The target was the DUF1433 domain-containing protein of Staphylococcus epidermidis.

Target sequence: MKRKSQKQNIMMNKKKITLFLKYNMKDFRGIKFTEHKRNQMGNFVFKGYVNDDKNKNFTATAYHDDDYQFEGTIGWSEGLSELEKVDLKSVSEIKKEEKNKKDEN

Starting nanobody, numbered sequentially along the chain: QVQLQESGGGLVQAGGSLRLSCAASGRTSSTRGMGWFRQAPGKEREFVAAVSLSRGKTYYADSVKGRFTISRDNAKNTVFLQMNSLKPEDTAVYYCAGAGGNGILRYGGLYDYWGKGTQVTVSS

Predicted starting complex, target first:
Amino acid sequence: MKRKSQKQNIMMNKKKITLFLKYNMKDFRGIKFTEHKRNQMGNFVFKGYVNDDKNKNFTATAYHDDDYQFEGTIGWSEGLSELEKVDLKSVSEIKKEEKNKKDEN
Amino acid sequence: QVQLQESGGGLVQAGGSLRLSCAASGRTSSTRGMGWFRQAPGKEREFVAAVSLSRGKTYYADSVKGRFTISRDNAKNTVFLQMNSLKPEDTAVYYCAGAGGNGILRYGGLYDYWGKGTQVTVSS
């Protein structure tokens, strides 16, 4: 039967990580993914940096158990922490807020 | 490589107060955040409060805002949870947790280190 390709799954997770960083970081100007590898548990780990600055880097682990929503599984360097907005939200919270706004309108 | 030890739990009447302490030892210089979670019998573990060690910002679950205060000793690797106006629904085992990286501190998946827990029981 049909299943999503590994490339499709990688692309979808990169989009979620990008959404997270764009929403939560001030002055977001871009993202570069430097690697994606499976860890010992078989989960993909994504690494990269933002704003063309390797000191503003992140690591994100995609867990099947939470349907790849990155519930607390995106971490970042002190360089990137300097760009944090005041109220940080997870991917699922961002998506829920966007759905609630649409339903109200 | 970080060990966490909670203390200060116990039995208290509703409306009372307790102060929990969490002492960290080991390679504590790599710790970026510390938090408190709790688990009542038959329930999932839930977020209570956290503090970013790099930025000093604090976070609270809605159910404890205004009643609980998280703080830290800047000179020591110790974090405190002052719990006031306690209610029977605050009854739980309270866990201290430490995170090695920056992230969203209310999510338990961020935390690499966990204490054994301390029981808090609030009688009516």

None of these binders was made or assayed; all structures and binding effects are predictions.

## Variant 1: G103R

G103R, in the binder's CDR3, gave a poorer predicted binder. The glycine had grazed target I74, W76 and L88, and with arginine the model found no reliable pose. A long, charged side chain may not have fitted beside these hydrophobic residues.

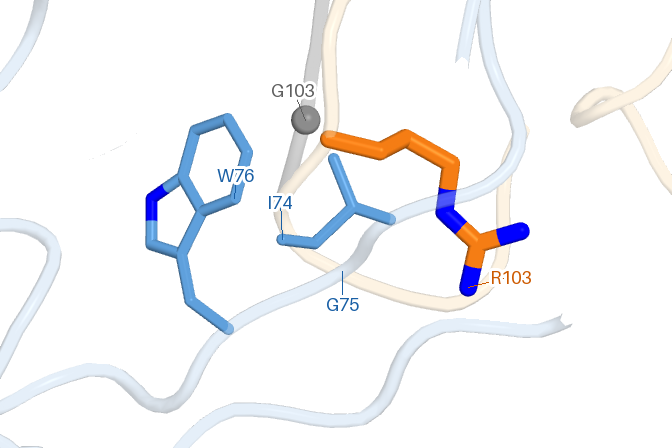
G103R beside target I74, G75 and W76, with the old side chain gray, the new one orange and target residues blue. Each close-up shows one of several predicted models, with close polar atoms joined by dashes; some don't hold up in repeat predictions, and the text doesn't count them.

## Variant 2: R55P and I104G

Computed binding went down with R55P in CDR2 and I104G in CDR3. R55 had rested against target E82, and I104 against F20, L88 and K89. No dependable pose remained. Either proline's constraint on the backbone or glycine's loss of hydrophobic surface could have been responsible.

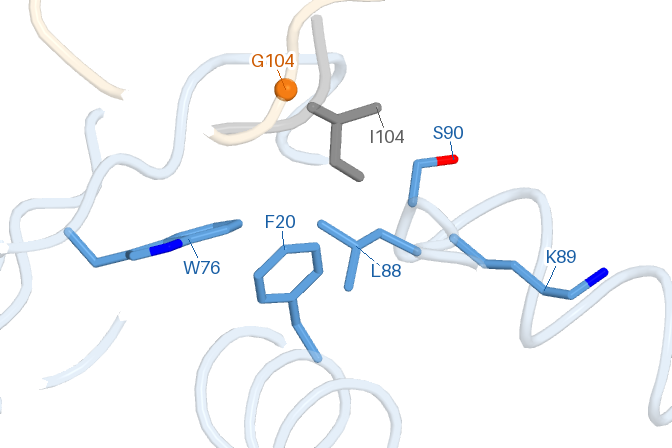
I104G overlaid on the baseline pose, near target F20, L88 and K89.

## Variant 3: K57E and R106Y

K57E with R106Y was predicted to be deleterious. Binder K57 (CDR2) and R106 (CDR3) had hydrogen-bonded to the target backbone at V86 and L88, respectively, and R106 had a salt bridge to E93. Both positive charges were gone and the placement became uncertain, but their effects could not be separated.

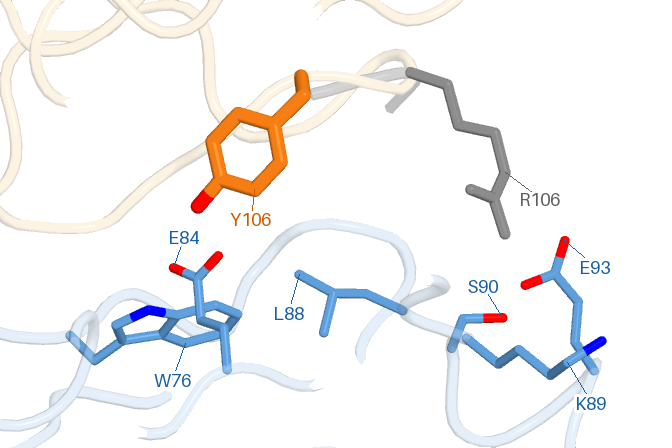
R106Y overlaid on the baseline pose, near target L88 and E93.

## Variant 4: N102G and L110D

Carrying N102G and L110D in CDR3, the nanobody was less likely to bind, by the model. N102 had hydrogen-bonded to the backbone of target W76 and packed against W76 and S81, whereas L110 only brushed G72. The variant could not be docked reliably, perhaps because glycine loosened an anchor, although the aspartate may have contributed.

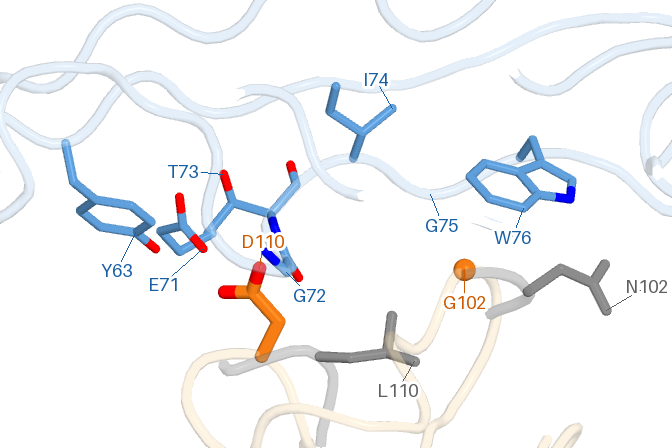
N102G and L110D overlaid on the baseline pose, near target G72 and W76.

## Variant 5: N102S

N102S alone was predicted to destabilize the complex, and left no credible pose. Serine could in principle still pair its backbone with target W76, so the result suggested that asparagine's longer amide side chain also mattered.

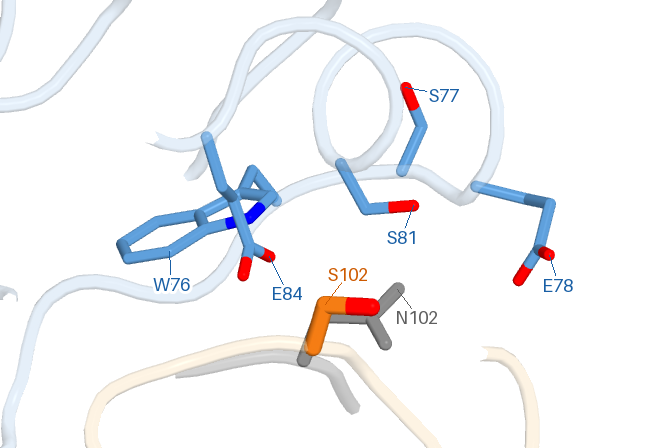
N102S near target W76, S77 and S81.

## Variant 6: I104S and R106N

Together, I104S and R106N made a poorer predicted binder, with no settled position on the target. Serine offered little hydrophobic surface to target F20 and L88, and neutral asparagine could not form a salt bridge with E93. Either loss might have sufficed.

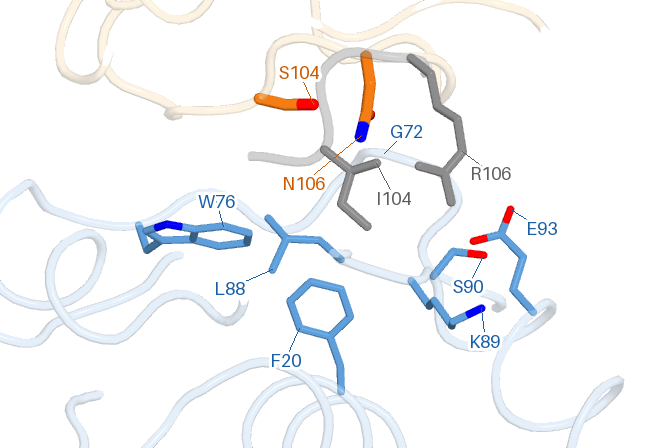
I104S and R106N overlaid on the baseline pose, near target F20, L88 and E93.

## Variant 7: N102F and I104E

The pair N102F and I104E lowered computed binding. Phenylalanine removed the amide beside target W76, while glutamate put a charge where isoleucine had met F20 and L88. Both were plausible mismatches, and with no trustworthy pose neither could be singled out.

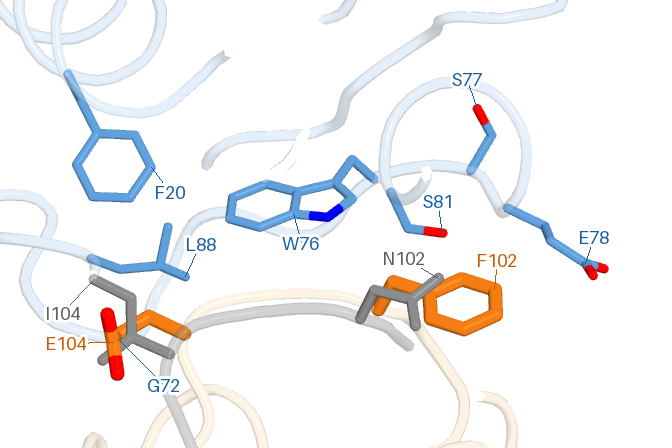
N102F and I104E near target F20, W76, S81 and L88.

## Variant 8: R106N and L110W

R106N combined with L110W was predicted to be deleterious. Arginine's links to target L88 and E93 were given up, and a large ring replaced the leucine that had skimmed G72. The model did not place this variant convincingly, leaving tryptophan's own effect unknown.

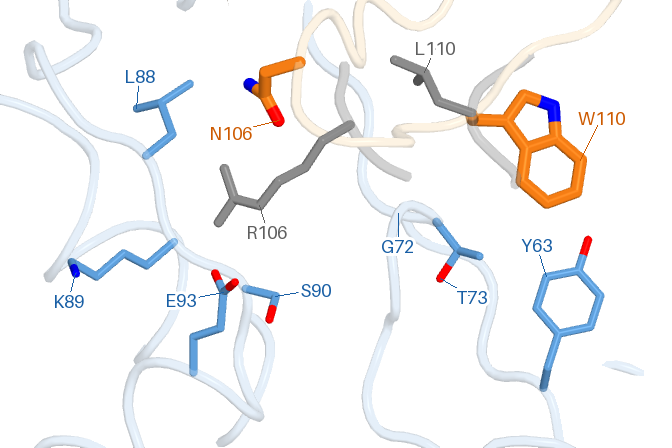
R106N and L110W overlaid on the baseline pose, near target G72, L88 and E93.

## Variant 9: N102S and G109D

With N102S and G109D, computed binding went down. Binder G109, in CDR3, had only a marginal contact with target G72. Since N102S alone had already cost the design a reliable pose, the same result here said little about the aspartate.

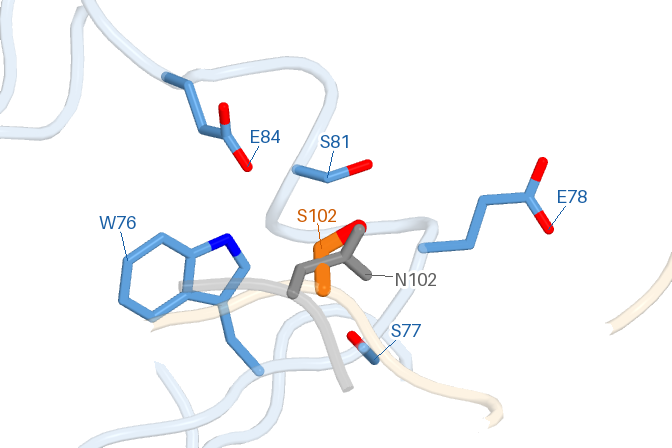
N102S beside target W76, E78 and S81.

## Variant 10: I104L

I104L gave a better predicted binder and became the baseline. Leucine kept the packing against target F20 and L88 and met S90 in place of K89. Elsewhere, binder R55 gained packing and a salt bridge with target E84. Moving the side chain's branch outward may have improved the fit while preserving its hydrophobic character.

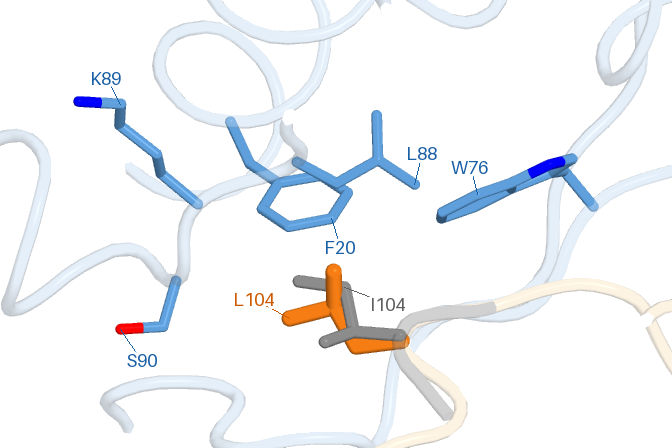
I104L among target F20, L88, K89 and S90.

## Variant 11: R55Y

On the new baseline, R55Y was predicted to destabilize the complex. Arginine had packed against target S81 and E84 and paired with the charge of E84; tyrosine lay against S81 and E82. Binder K57 picked up a salt bridge and a hydrogen bond to E84, but these apparently did not compensate. This acidic patch seemed to prefer a cation at position 55.

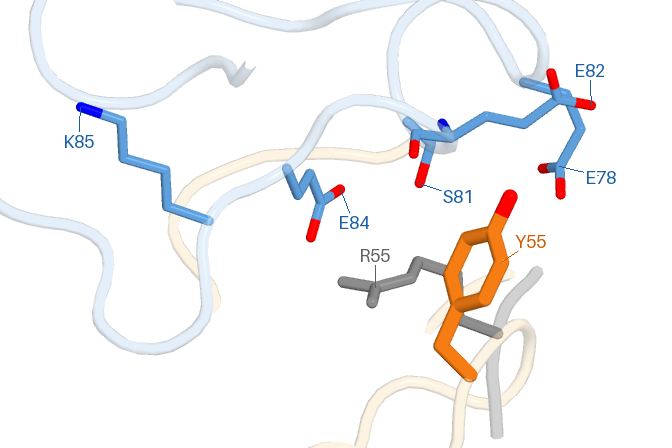
R55Y near target S81, E82 and E84.

## Variant 12: R106N

R106N by itself made the nanobody far less likely to bind, by the model, and no convincing pose survived. Asparagine is shorter than arginine and uncharged, so it probably could not span the target's L88 backbone and E93 carboxylate. This replacement could have accounted for variants 6 and 8.

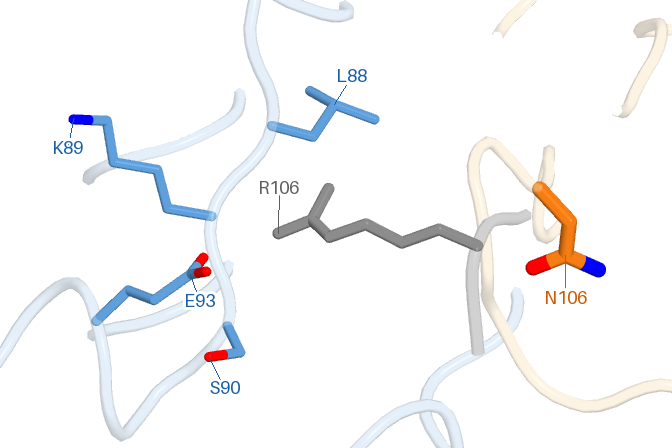
R106N overlaid on the baseline pose, near target L88, S90 and E93.

## Variant 13: G101W and G109D

G101W and G109D, both in CDR3, raised computed binding and were carried forward. G101 had made no consistent contact, but tryptophan spread across target F58, T59, G75, W76 and S77. D109 exchanged glycine's faint touch on G72 for packing with M41 and Y63 and a hydrogen bond to Y63.

The pose shifted. Binder S54 moved its hydrogen bond from target E78 to E84, R55 bonded to the E84 backbone but approached the like-charged K26, and L104 left F20 and L88. The added surface plausibly outweighed these costs, though neither replacement could be credited alone.

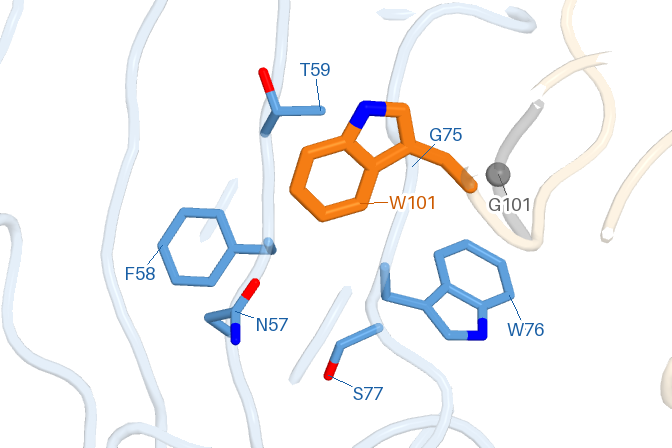
G101W against target F58, T59, G75, W76 and S77.

## Variant 14: G103A

G103A was predicted to be strongly deleterious. Glycine had lain lightly against target I74 and W76, and one added methyl group left the pose unresolved. Those sparse contacts did not explain so large an effect. Taken with G103R, it suggested either a tight space or a backbone shape that favored glycine.

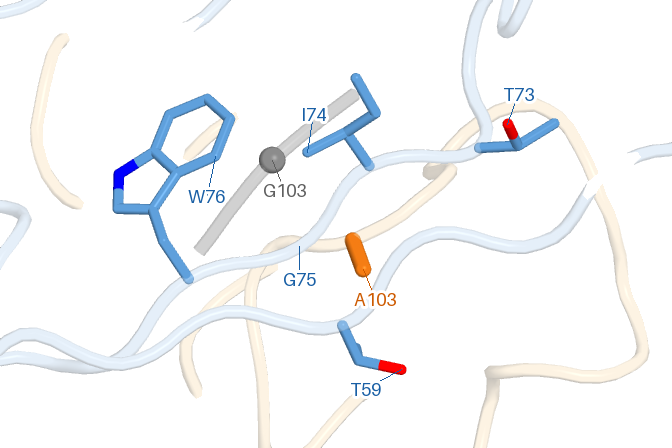
G103A overlaid on the baseline pose, near target I74, G75 and W76.

## Variant 15: R32L and L110T

R32L in CDR1, together with L110T, was predicted to stabilize the complex, and the pair entered the baseline. L32 gave up arginine's salt bridge to target E78 and only grazed W76 and E78. L110 had by then packed against target Y63 and T73; T110 instead hydrogen-bonded to the G72 backbone, including a main-chain pairing.

The pose moved again, and binder L104 packed against target F20, L88 and S90. R55 drew away from target K26, although its hydrogen bond to E84 was lost, as was that of S54. The backbone pairing and restored packing may explain the gain, which belonged to the two replacements jointly.

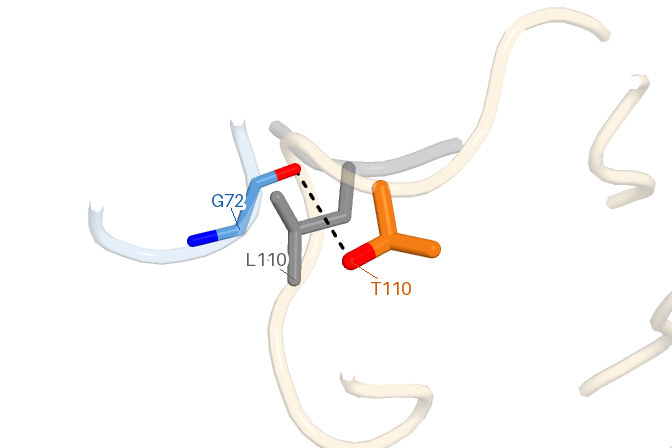
L110T beside target G72, with the previous binder overlaid on the new pose.

## Variant 16: S54P and R55L

Computed binding fell sharply with S54P and R55L in CDR2. S54 had only skirted target E78 and S81, but R55 had packed against S81, bonded to its backbone and formed a salt bridge with E84. No reliable pose emerged. Leucine could supply neither polar side-chain interaction, and proline may also have distorted the loop.

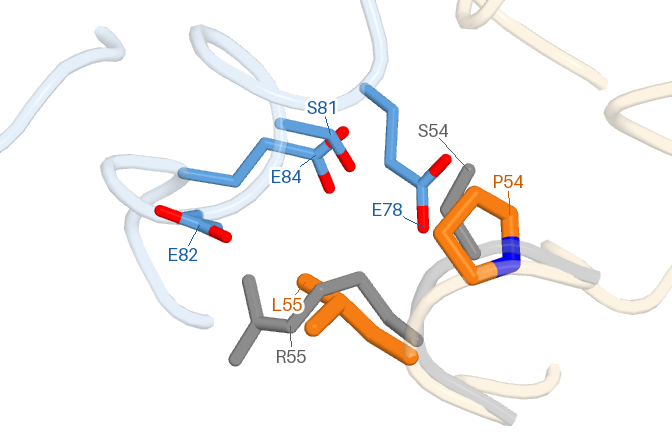
S54P and R55L near target E78, S81, E82 and E84.

## Variant 17: S54Y and R106I

S54Y with R106I produced a much poorer predicted binder, which the model could not position with confidence. Isoleucine lacked the charge and hydrogen-bond donors that arginine had offered target E93 and L88, echoing R106N. Tyrosine might also have crowded E78 and S81, but was not tried alone.

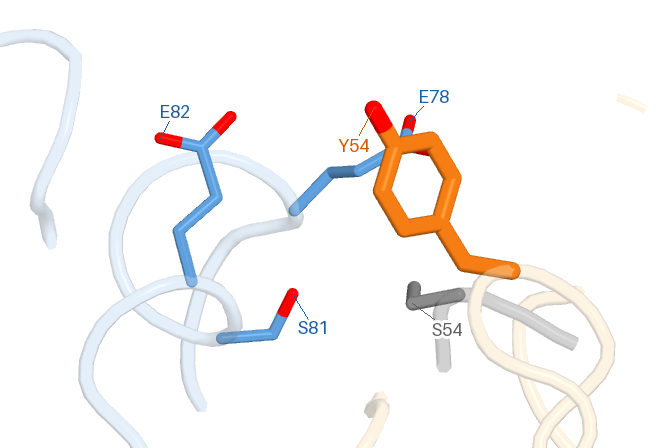
S54Y overlaid on the baseline pose, near target E78, S81 and E82.

## What the predictions favored

The best design was variant 15, carrying R32L, G101W, I104L, G109D and L110T. It was a far better predicted binder than the starting nanobody, with a confidently modelled interface.

Final sequence: QVQLQESGGGLVQAGGSLRLSCAASGRTSSTLGMGWFRQAPGKEREFVAAVSLSRGKTYYADSVKGRFTISRDNAKNTVFLQMNSLKPEDTAVYYCAGAGWNGLLRYGDTYDYWGKGTQVTVSS

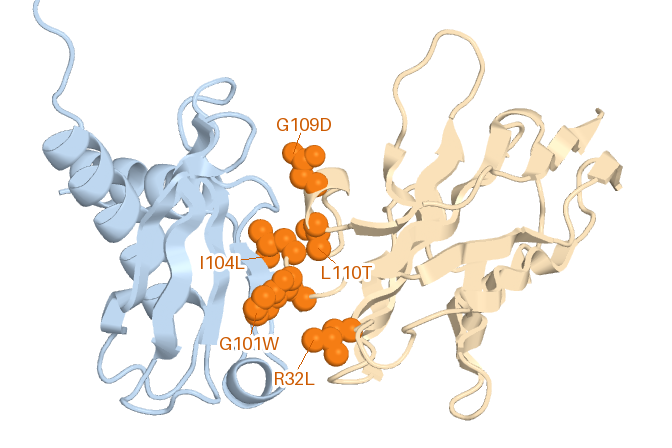
The final complex, with the target pale blue, the binder pale orange and side chains that differ from the start as orange spheres.

The predictions favored a CDR3 that combined backbone hydrogen bonds with hydrophobic packing. Single replacements supported asparagine at binder position 102, against target W76, S77 and S81; glycine at 103; and leucine at 104, against F20, L88 and S90. They also supported arginine at 106, for target L88 and E93, and at 55, for S81 and E84.

W101 on target T59 and G75 to S77, D109 on T73, and T110 on the G72 backbone were favored only as members of pairs, as was L32. Binder K57 held the V86 backbone and Y107 met E71, G72 and S90, but neither was varied alone.

The model argued against removing the charge at 55 or 106, shortening N102 or adding a side chain at 103. Glycine, serine and glutamate at 104 and proline in CDR2 also accompanied poorer predicted binding, though always alongside another replacement.